# Mutating a minibinder against YceD, one step at a time

The target is YceD, the large ribosomal RNA subunit accumulation protein from Gammaproteobacteria. The site centres on a helical stretch containing acidic D123 and E124 and hydrophobic I126 and L127, followed by a loop through L129 and I131. Nearby are the S103 to I109 segment, A36, and E71, Q73 and M76.

Target sequence: MSIRLQDYIKPLNFCDRGEHLKGTIPLTGMSRLTDALCDQNGEVEIDFAFDVDASGNKTLRGHLKATLALECQRCMKAVATLIETDISLAFVDTEAAGKQLPSEYDPYILDEATVVVRELVEDELILALPIVTFHPEDECAVAVLQPREEIETPQPVEKKKPKPFGALAGLKKVKSDDE

Starting binder, 70 residues: VNFNYKEYLEKLIKIKEAIKKLDYYKYKKQKKPFFIQLEIMLKKLKRRKEFSKPILKFIKKLIKKLKKSQ

Backbone model:
Amino acid sequence: MSIRLQDYIKPLNFCDRGEHLKGTIPLTGMSRLTDALCDQNGEVEIDFAFDVDASGNKTLRGHLKATLALECQRCMKAVATLIETDISLAFVDTEAAGKQLPSEYDPYILDEATVVVRELVEDELILALPIVTFHPEDECAVAVLQPREEIETPQPVEKKKPKPFGALAGLKKVKSDDE
Amino acid sequence: VNFNYKEYLEKLIKIKEAIKKLDYYKYKKQKKPFFIQLEIMLKKLKRRKEFSKPILKFIKKLIKKLKKSQ
Repeated sequence: MSIRLQDYIKPLNFCDRGEHLKGTIPLTGMSRLTDALCDQNGEVEIDFAFDVDASGNKTLRGHLKATLALECQRCMKAVATLIETDISLAFVDTEAAGKQLPSEYDPYILDEATVVVRELVEDELILALPIVTFHPEDECAVAVLQPREEIETPQPVEKKKPKPFGALAGLKKVKSDDE
Repeated sequence: VNFNYKEYLEKLIKIKEAIKKLDYYKYKKQKKPFFIQLEIMLKKLKRRKEFSKPILKFIKKLIKKLKKSQ
């Protein structure tokens, strides 16, 4: 079943009915995502299950799958990249209510009764984009290139491996393993 | 699969390293996904009880750095 791009849904009603939305959405309506792509043709496959969990949370568990044309950071030409990700959302009315949700849910704040499915899907795909993309080495138009820039210096060069730095340093205290 | 706050923090670190590389080698066009990803990540992270001022500062610093490279 295909979902129309401009169709709005009422997610709380979908949750109460246990609705299941399975289909495809064209990429062409997702301008924020397609700005990052080399080619705007294609579709996103979605498989969304709306439900109410045992605690009464109104939830959406979903699977998204798309092949996106991303820019290879070596040759700057397109590389077809499979993006496949799962989402687990819970619909709440306020940010405060969202902070009370179990940690496995990503809070989705409803400021209206409806949600535009295309916009929700676009956000999740953008978030799932890889940080850098390369062709497999045997498929890249630029054969041998320059060395990687190492600056990996960011590794400091210390013997230990790079550590987080900046605000995240408190998260990764020095332990210094690099994993 | 569940939302994992730690995975978001790891992704932030990787974005920081990618931005540093872009600045050094002047690959300015390659930064577009980072700005959009950072905005979405900030929106989602602000809704979590684990969100903190250091994380906000880190994200704002990355956004500011991306804007300067424009």

Every structure and outcome here is a model's prediction, plausible but untested by experiment. Each step is made on the best design so far, the current lead, and compared with it. Mutations are always in the binder.

## Step 1: Q37N

Re: Q37N, the binder is predicted to hold the target far more loosely. Q37, in the binder's second helix, lies against target I126 and hydrogen bonds to the backbone of I126 and L129. With asparagine, the model finds no convincing way to dock the binder. The amide is still there but sits on a shorter side chain, so it probably cannot reach that backbone. Q37 stays.

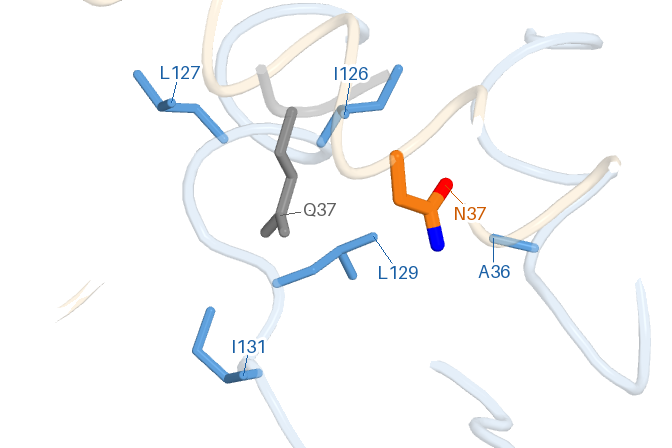
Q37N overlaid on the earlier pose near target I126, L129 and I131, with the old side chain gray, the new one orange and target residues blue. Each close-up shows one of several predicted models, with close polar atoms joined by dashes; some don't hold up in repeat predictions, and the text doesn't count them.

## Step 2: Y24H

Modelling Y24H suggests essentially unchanged binding. Neither ring makes a lasting target contact from this binder loop, which likely explains the indifference. The pose moves and binder K14 meets target I131, to no net benefit, so Y24 is kept.

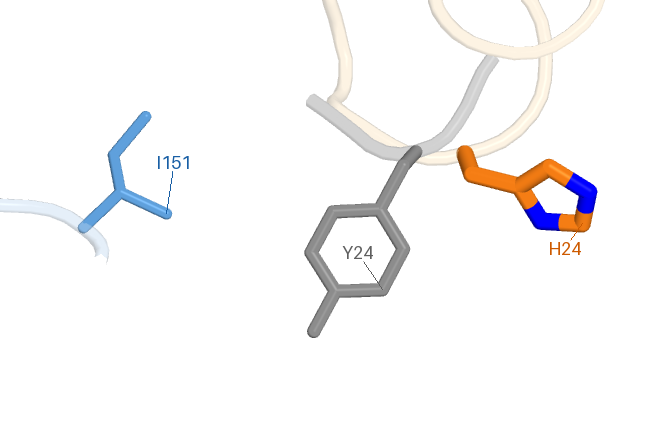
Y24H, with target I151.

## Step 3: K44I

The K44I variant is predicted to be a much weaker binder than the current lead. From the second helix, K44 forms salt bridges with target D106 and E124 while leaning on L127. Lysine suits this spot, offering a greasy stem for the leucine and a positive tip for the acids. Isoleucine has neither the reach nor the charge, which may be why no reliable pose emerges. K44 stays.

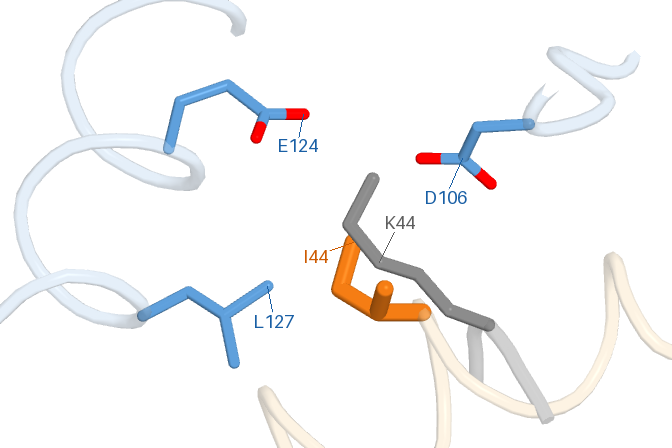
K44I overlaid on the earlier pose, with target D106, E124 and L127.

## Step 4: P33L

The predicted effect of P33L on binding is positive. Proline, early in the binder's second helix, touches only target A36, whereas leucine reaches both A36 and L129. A larger hydrophobic side chain plausibly fills this nonpolar patch better.

The binder also resettles. Its K11 now rests on target L127, its Y27 on Q73, and its Q30 bonds to the I131 backbone. Binder N2 leaves E104, and Q37 loses its bond to L129. This variant becomes the current lead.

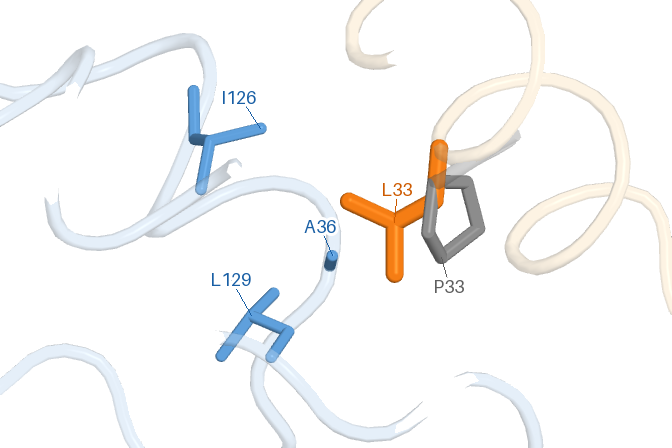
P33L, with target A36, I126 and L129.

## Step 5: Q30R

Re: Q30R, expect about the same binding as the current lead. Q30, at the start of the binder's second helix, hydrogen bonds to target Q73 and the I131 backbone. In a shifted pose, arginine gives up Q73, lies against I131 and bonds to the backbone of P130 and I131. It looks like an even trade between polar partners, and Q30 remains.

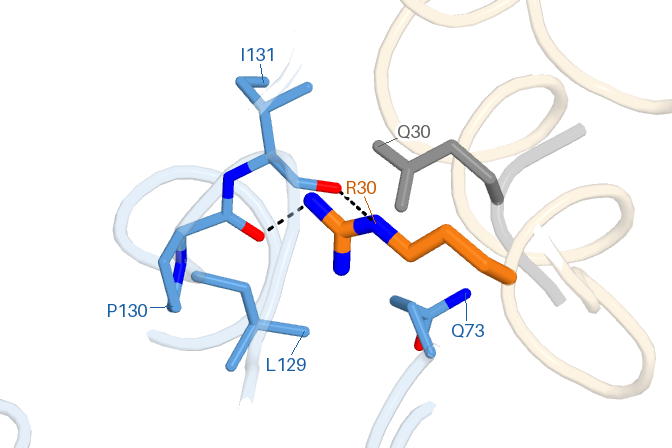
Q30R, with target Q73, P130 and I131.

## Step 6: A18V and K49P

Modelling A18V with K49P suggests poorer binding. In the binder's first helix, A18 only grazes target I131 and V132, while valine presses against V132 and I151. Loop position 49 contacts target K99 as either lysine or proline. Elsewhere, binder R48 gains target P107 and binder K11 loses its packing on L127.

These contacts don't clearly explain the drop. Valine is a poorer helix former than alanine and proline restricts the backbone, so either could be responsible. Both are discarded.

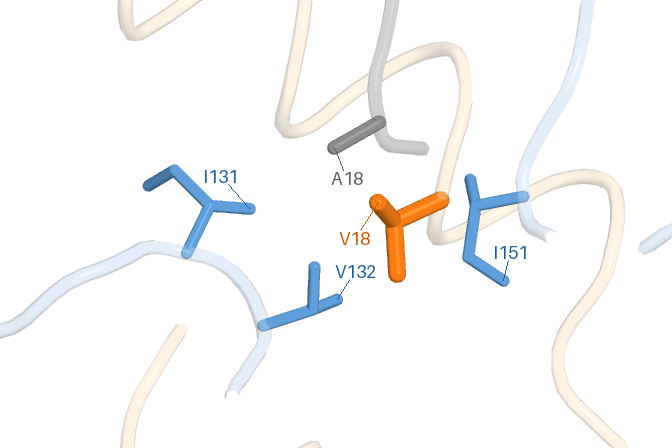
A18V, with target I131, V132 and I151.

## Step 7: R48M

The R48M variant is predicted to be a stronger binder than the current lead. R48, in the loop after the binder's second helix, hydrogen bonds to the backbone of target S103. Methionine instead lies on P107, a good match for a flexible nonpolar side chain.

As the pose adjusts, binder N2 bonds to the backbone of target S103 and Y105, and binder F3 makes a backbone-to-backbone bond with S103. Part of the gain may come from arginine vacating this stretch for the binder's N-terminus. M48 is carried forward.

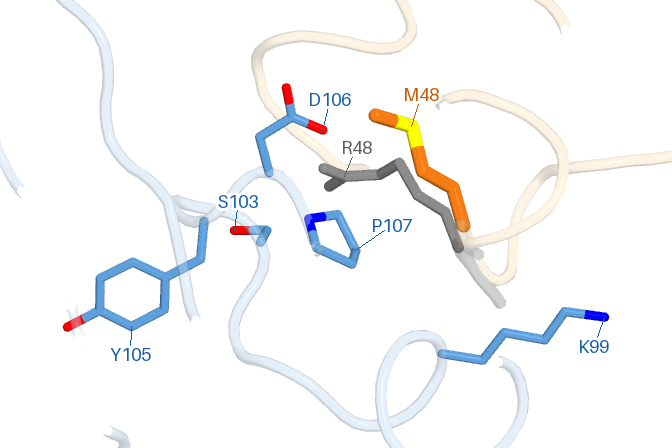
R48M, with target S103, Y105 and P107.

## Step 8: E10K

The computed effect of E10K on binding is neutral. This first-helix position has no persistent target contact with either charge, so the reversal probably goes unfelt. The pose shifts and binder L33 slips off target A36 without evident cost. E10 is kept.

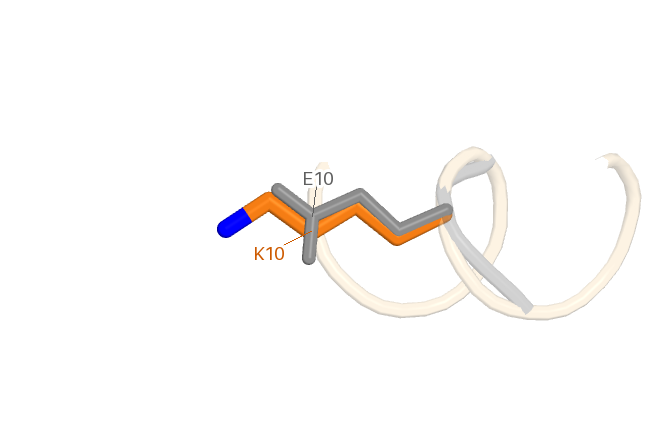
E10K, with the old binder overlaid on the new pose and no target residue near enough to draw.

## Step 9: K21H

Re: K21H, the binder is predicted to hold the target much as the current lead does. Neither residue engages the target consistently from this spot in the first helix. Binder Q30 picks up a hydrogen bond to target Q73, but that brings no overall gain, and K21 stays.

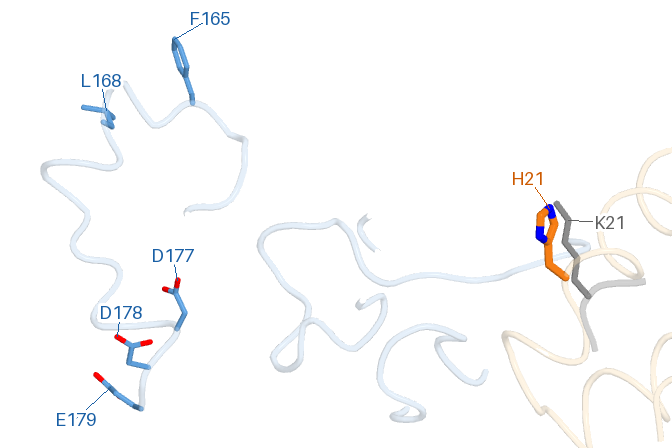
K21H, with target F165, L168 and D177 to E179.

## Step 10: K43R

Modelling K43R suggests no real change in binding. K43, in the second helix, has no stable partner in the current lead, while arginine forms a salt bridge with target D123 in a shifted pose. An exposed ion pair competes with water, which could be why it adds so little. K43 is retained.

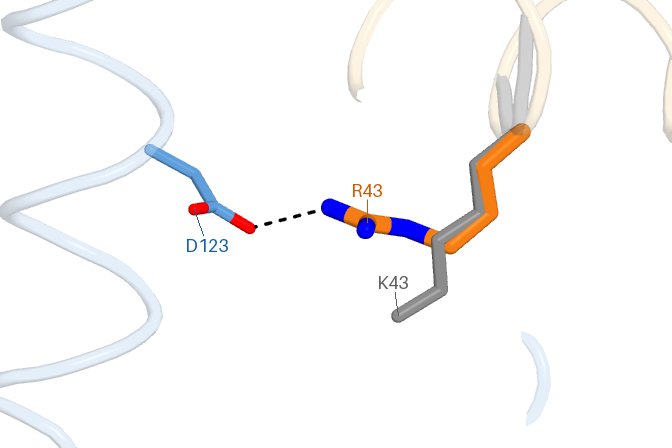
K43R and target D123, with the old binder overlaid on the new pose.

## Step 11: K20M

The K20M variant is predicted to bind no differently from the current lead. Both side chains stay clear of the target at this first-helix position, so the extra hydrophobicity apparently has nothing to work with. K20 stays.

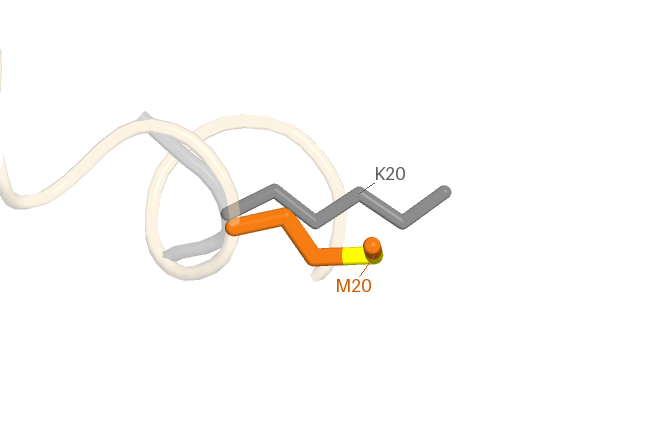
K20M, with no target residue near enough to draw.

## Step 12: Q30E

The predicted effect of Q30E on binding is negative. In the current lead, Q30 hydrogen bonds to the target I131 backbone. Glutamate cannot donate that bond and engages Q73 instead, with its negative charge close to target E71. The pose shifts, and binder Y27 loses its bond to the Q73 backbone. Since glutamine and arginine are both tolerated here, charge repulsion is a reasonable suspect. Q30 stays.

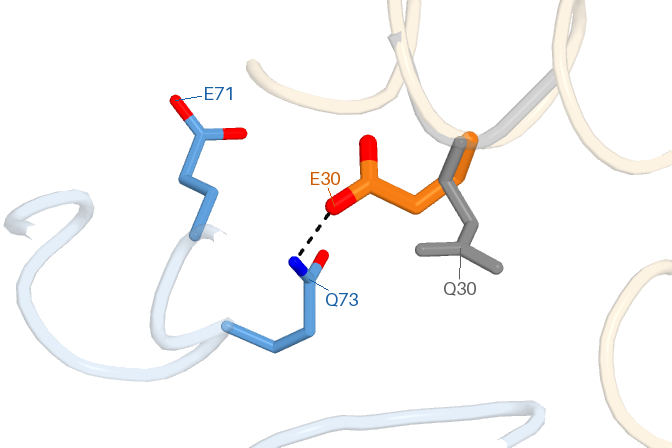
Q30E with target E71 and Q73, the old binder overlaid on the new pose.

## Step 13: N4R and F34Y

Re: N4R plus F34Y, the binder is predicted to grip the target more tightly. N4, at the start of the first helix, only brushes target D106. Arginine lies along it and forms salt bridges with D106 and E124, the acids that binder K44 also uses. In the second helix, tyrosine keeps phenylalanine's contact with target I131 and adds a hydrogen bond to its backbone.

Binder F3 also gains target Y105 and binder Q30 regains Q73, while hydrogen bonds from binder N2, Y8 and Y27 drop out. Both mutations make chemical sense, but neither is tested alone, so the credit can't be divided. Both join the current lead.

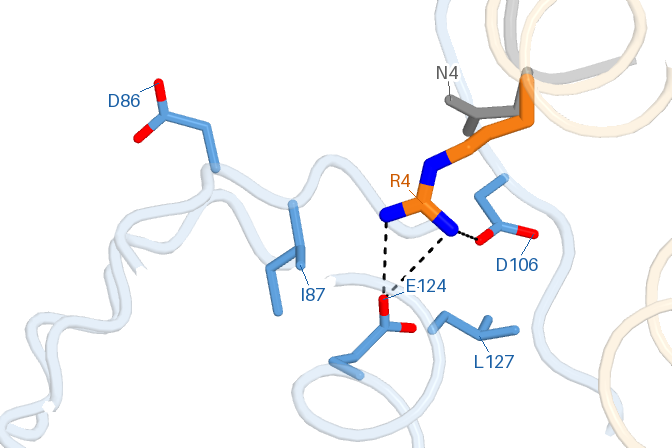
N4R, with target D106, E124 and L127.

## Step 14: Y8F, K14E and I36N

Modelling Y8F, K14E and I36N together suggests better binding. In the first helix, position 8 stays on target L127, a nonpolar contact that needs no hydroxyl, and position 14 stays on I131 despite the charge reversal. In the second helix, I36 touches target R32 and I126, while asparagine keeps only I126.

The new contacts appear elsewhere: binder K29 settles against target L37 and E71, and binder Q30 bonds to the I131 backbone again. A subtle change in fit may be responsible, but the mutated residues' own contacts don't account for the gain. All three are carried forward as a group.

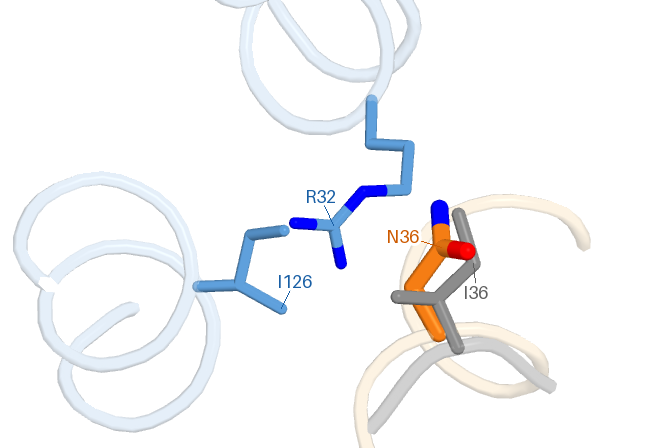
I36N, with target R32 and I126.

## Step 15: E10K and Q30R

The E10K plus Q30R variant is predicted to bind on a par with the current lead. Position 10 again has no regular partner. This time R30 keeps glutamine's contacts with target Q73 and loses the I131 backbone bond, while binder K11 gains a bond to the L129 backbone. Each mutation was neutral alone on an earlier design, and the pair is not adopted.

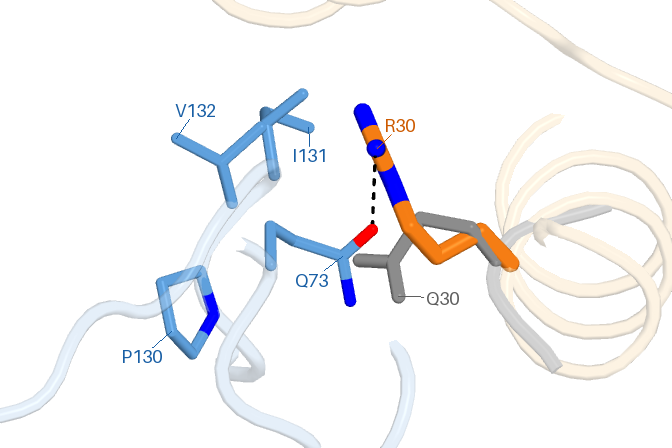
Q30R, with target Q73, P130 and I131.

## Step 16: K11M, N36M and M41V

The predicted effect of K11M, N36M and M41V together is strongly negative. In the current lead, first-helix K11 hydrogen bonds to the target L127 backbone, while second-helix N36 rests on I126 and M41 just skims L127. The variant yields no trustworthy pose to inspect.

Methionine cannot replace lysine's hydrogen bond, and valine may unsettle the helix, but no single mutation can be blamed. All three are dropped.

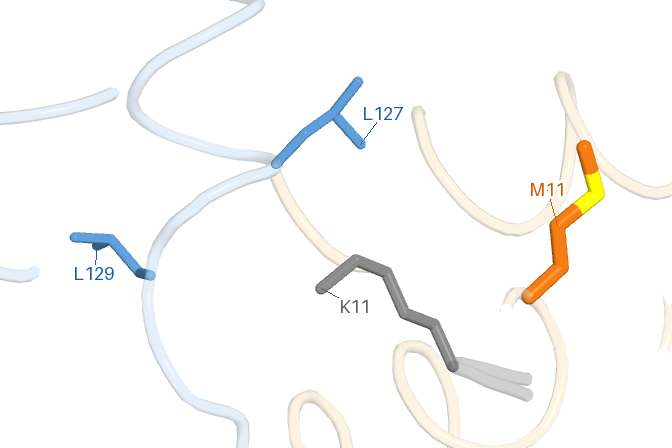
K11M overlaid on the earlier pose, with target L127 and L129.

## The resulting design

The best design comes from step 14 and carries N4R, Y8F, K14E, P33L, F34Y, I36N and R48M. It is predicted to bind far better than the start, with a confidently modelled interface.

Final sequence: VNFRYKEFLEKLIEIKEAIKKLDYYKYKKQKKLYFNQLEIMLKKLKRMKEFSKPILKFIKKLIKKLKKSQ

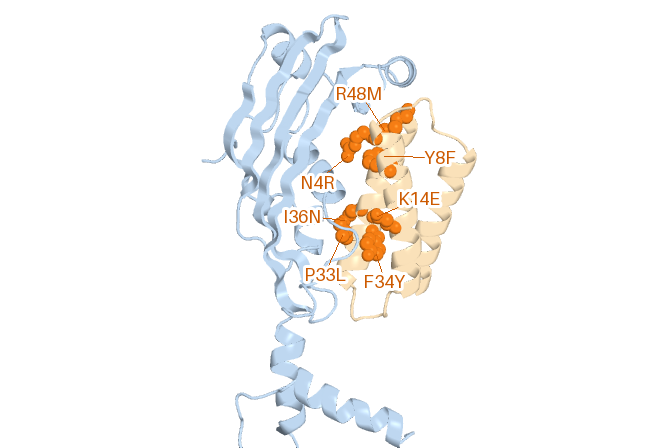
The final complex, with the target pale blue, the binder pale orange and side chains that differ from the start as orange spheres.

## What this target wants

The predictions favor a hydrophobic face over target I126, L127, L129 and I131, supplied by binder F8, I15, L33, Y34 and I40. They also favor a nonpolar side chain at binder position 48, against target P107. L33 and M48 are the gains traced to single mutations.

Around that face, the models favor hydrogen bond donors long enough to reach the target's backbone: binder Q37 above all, with K11, Y34 and R47. The acidic pair D106 and E124 suits long, positive side chains, here binder K44 and R4. Binder position 30 accepts glutamine or arginine.

The predictions argue against shortening Q37, replacing K44 with a short hydrophobe, or placing an acid at position 30 near target E71. The combinations A18V with K49P, and K11M with N36M and M41V, are also disfavored. The swaps tried at binder positions 10, 20, 21, 24 and 43 make little predicted difference.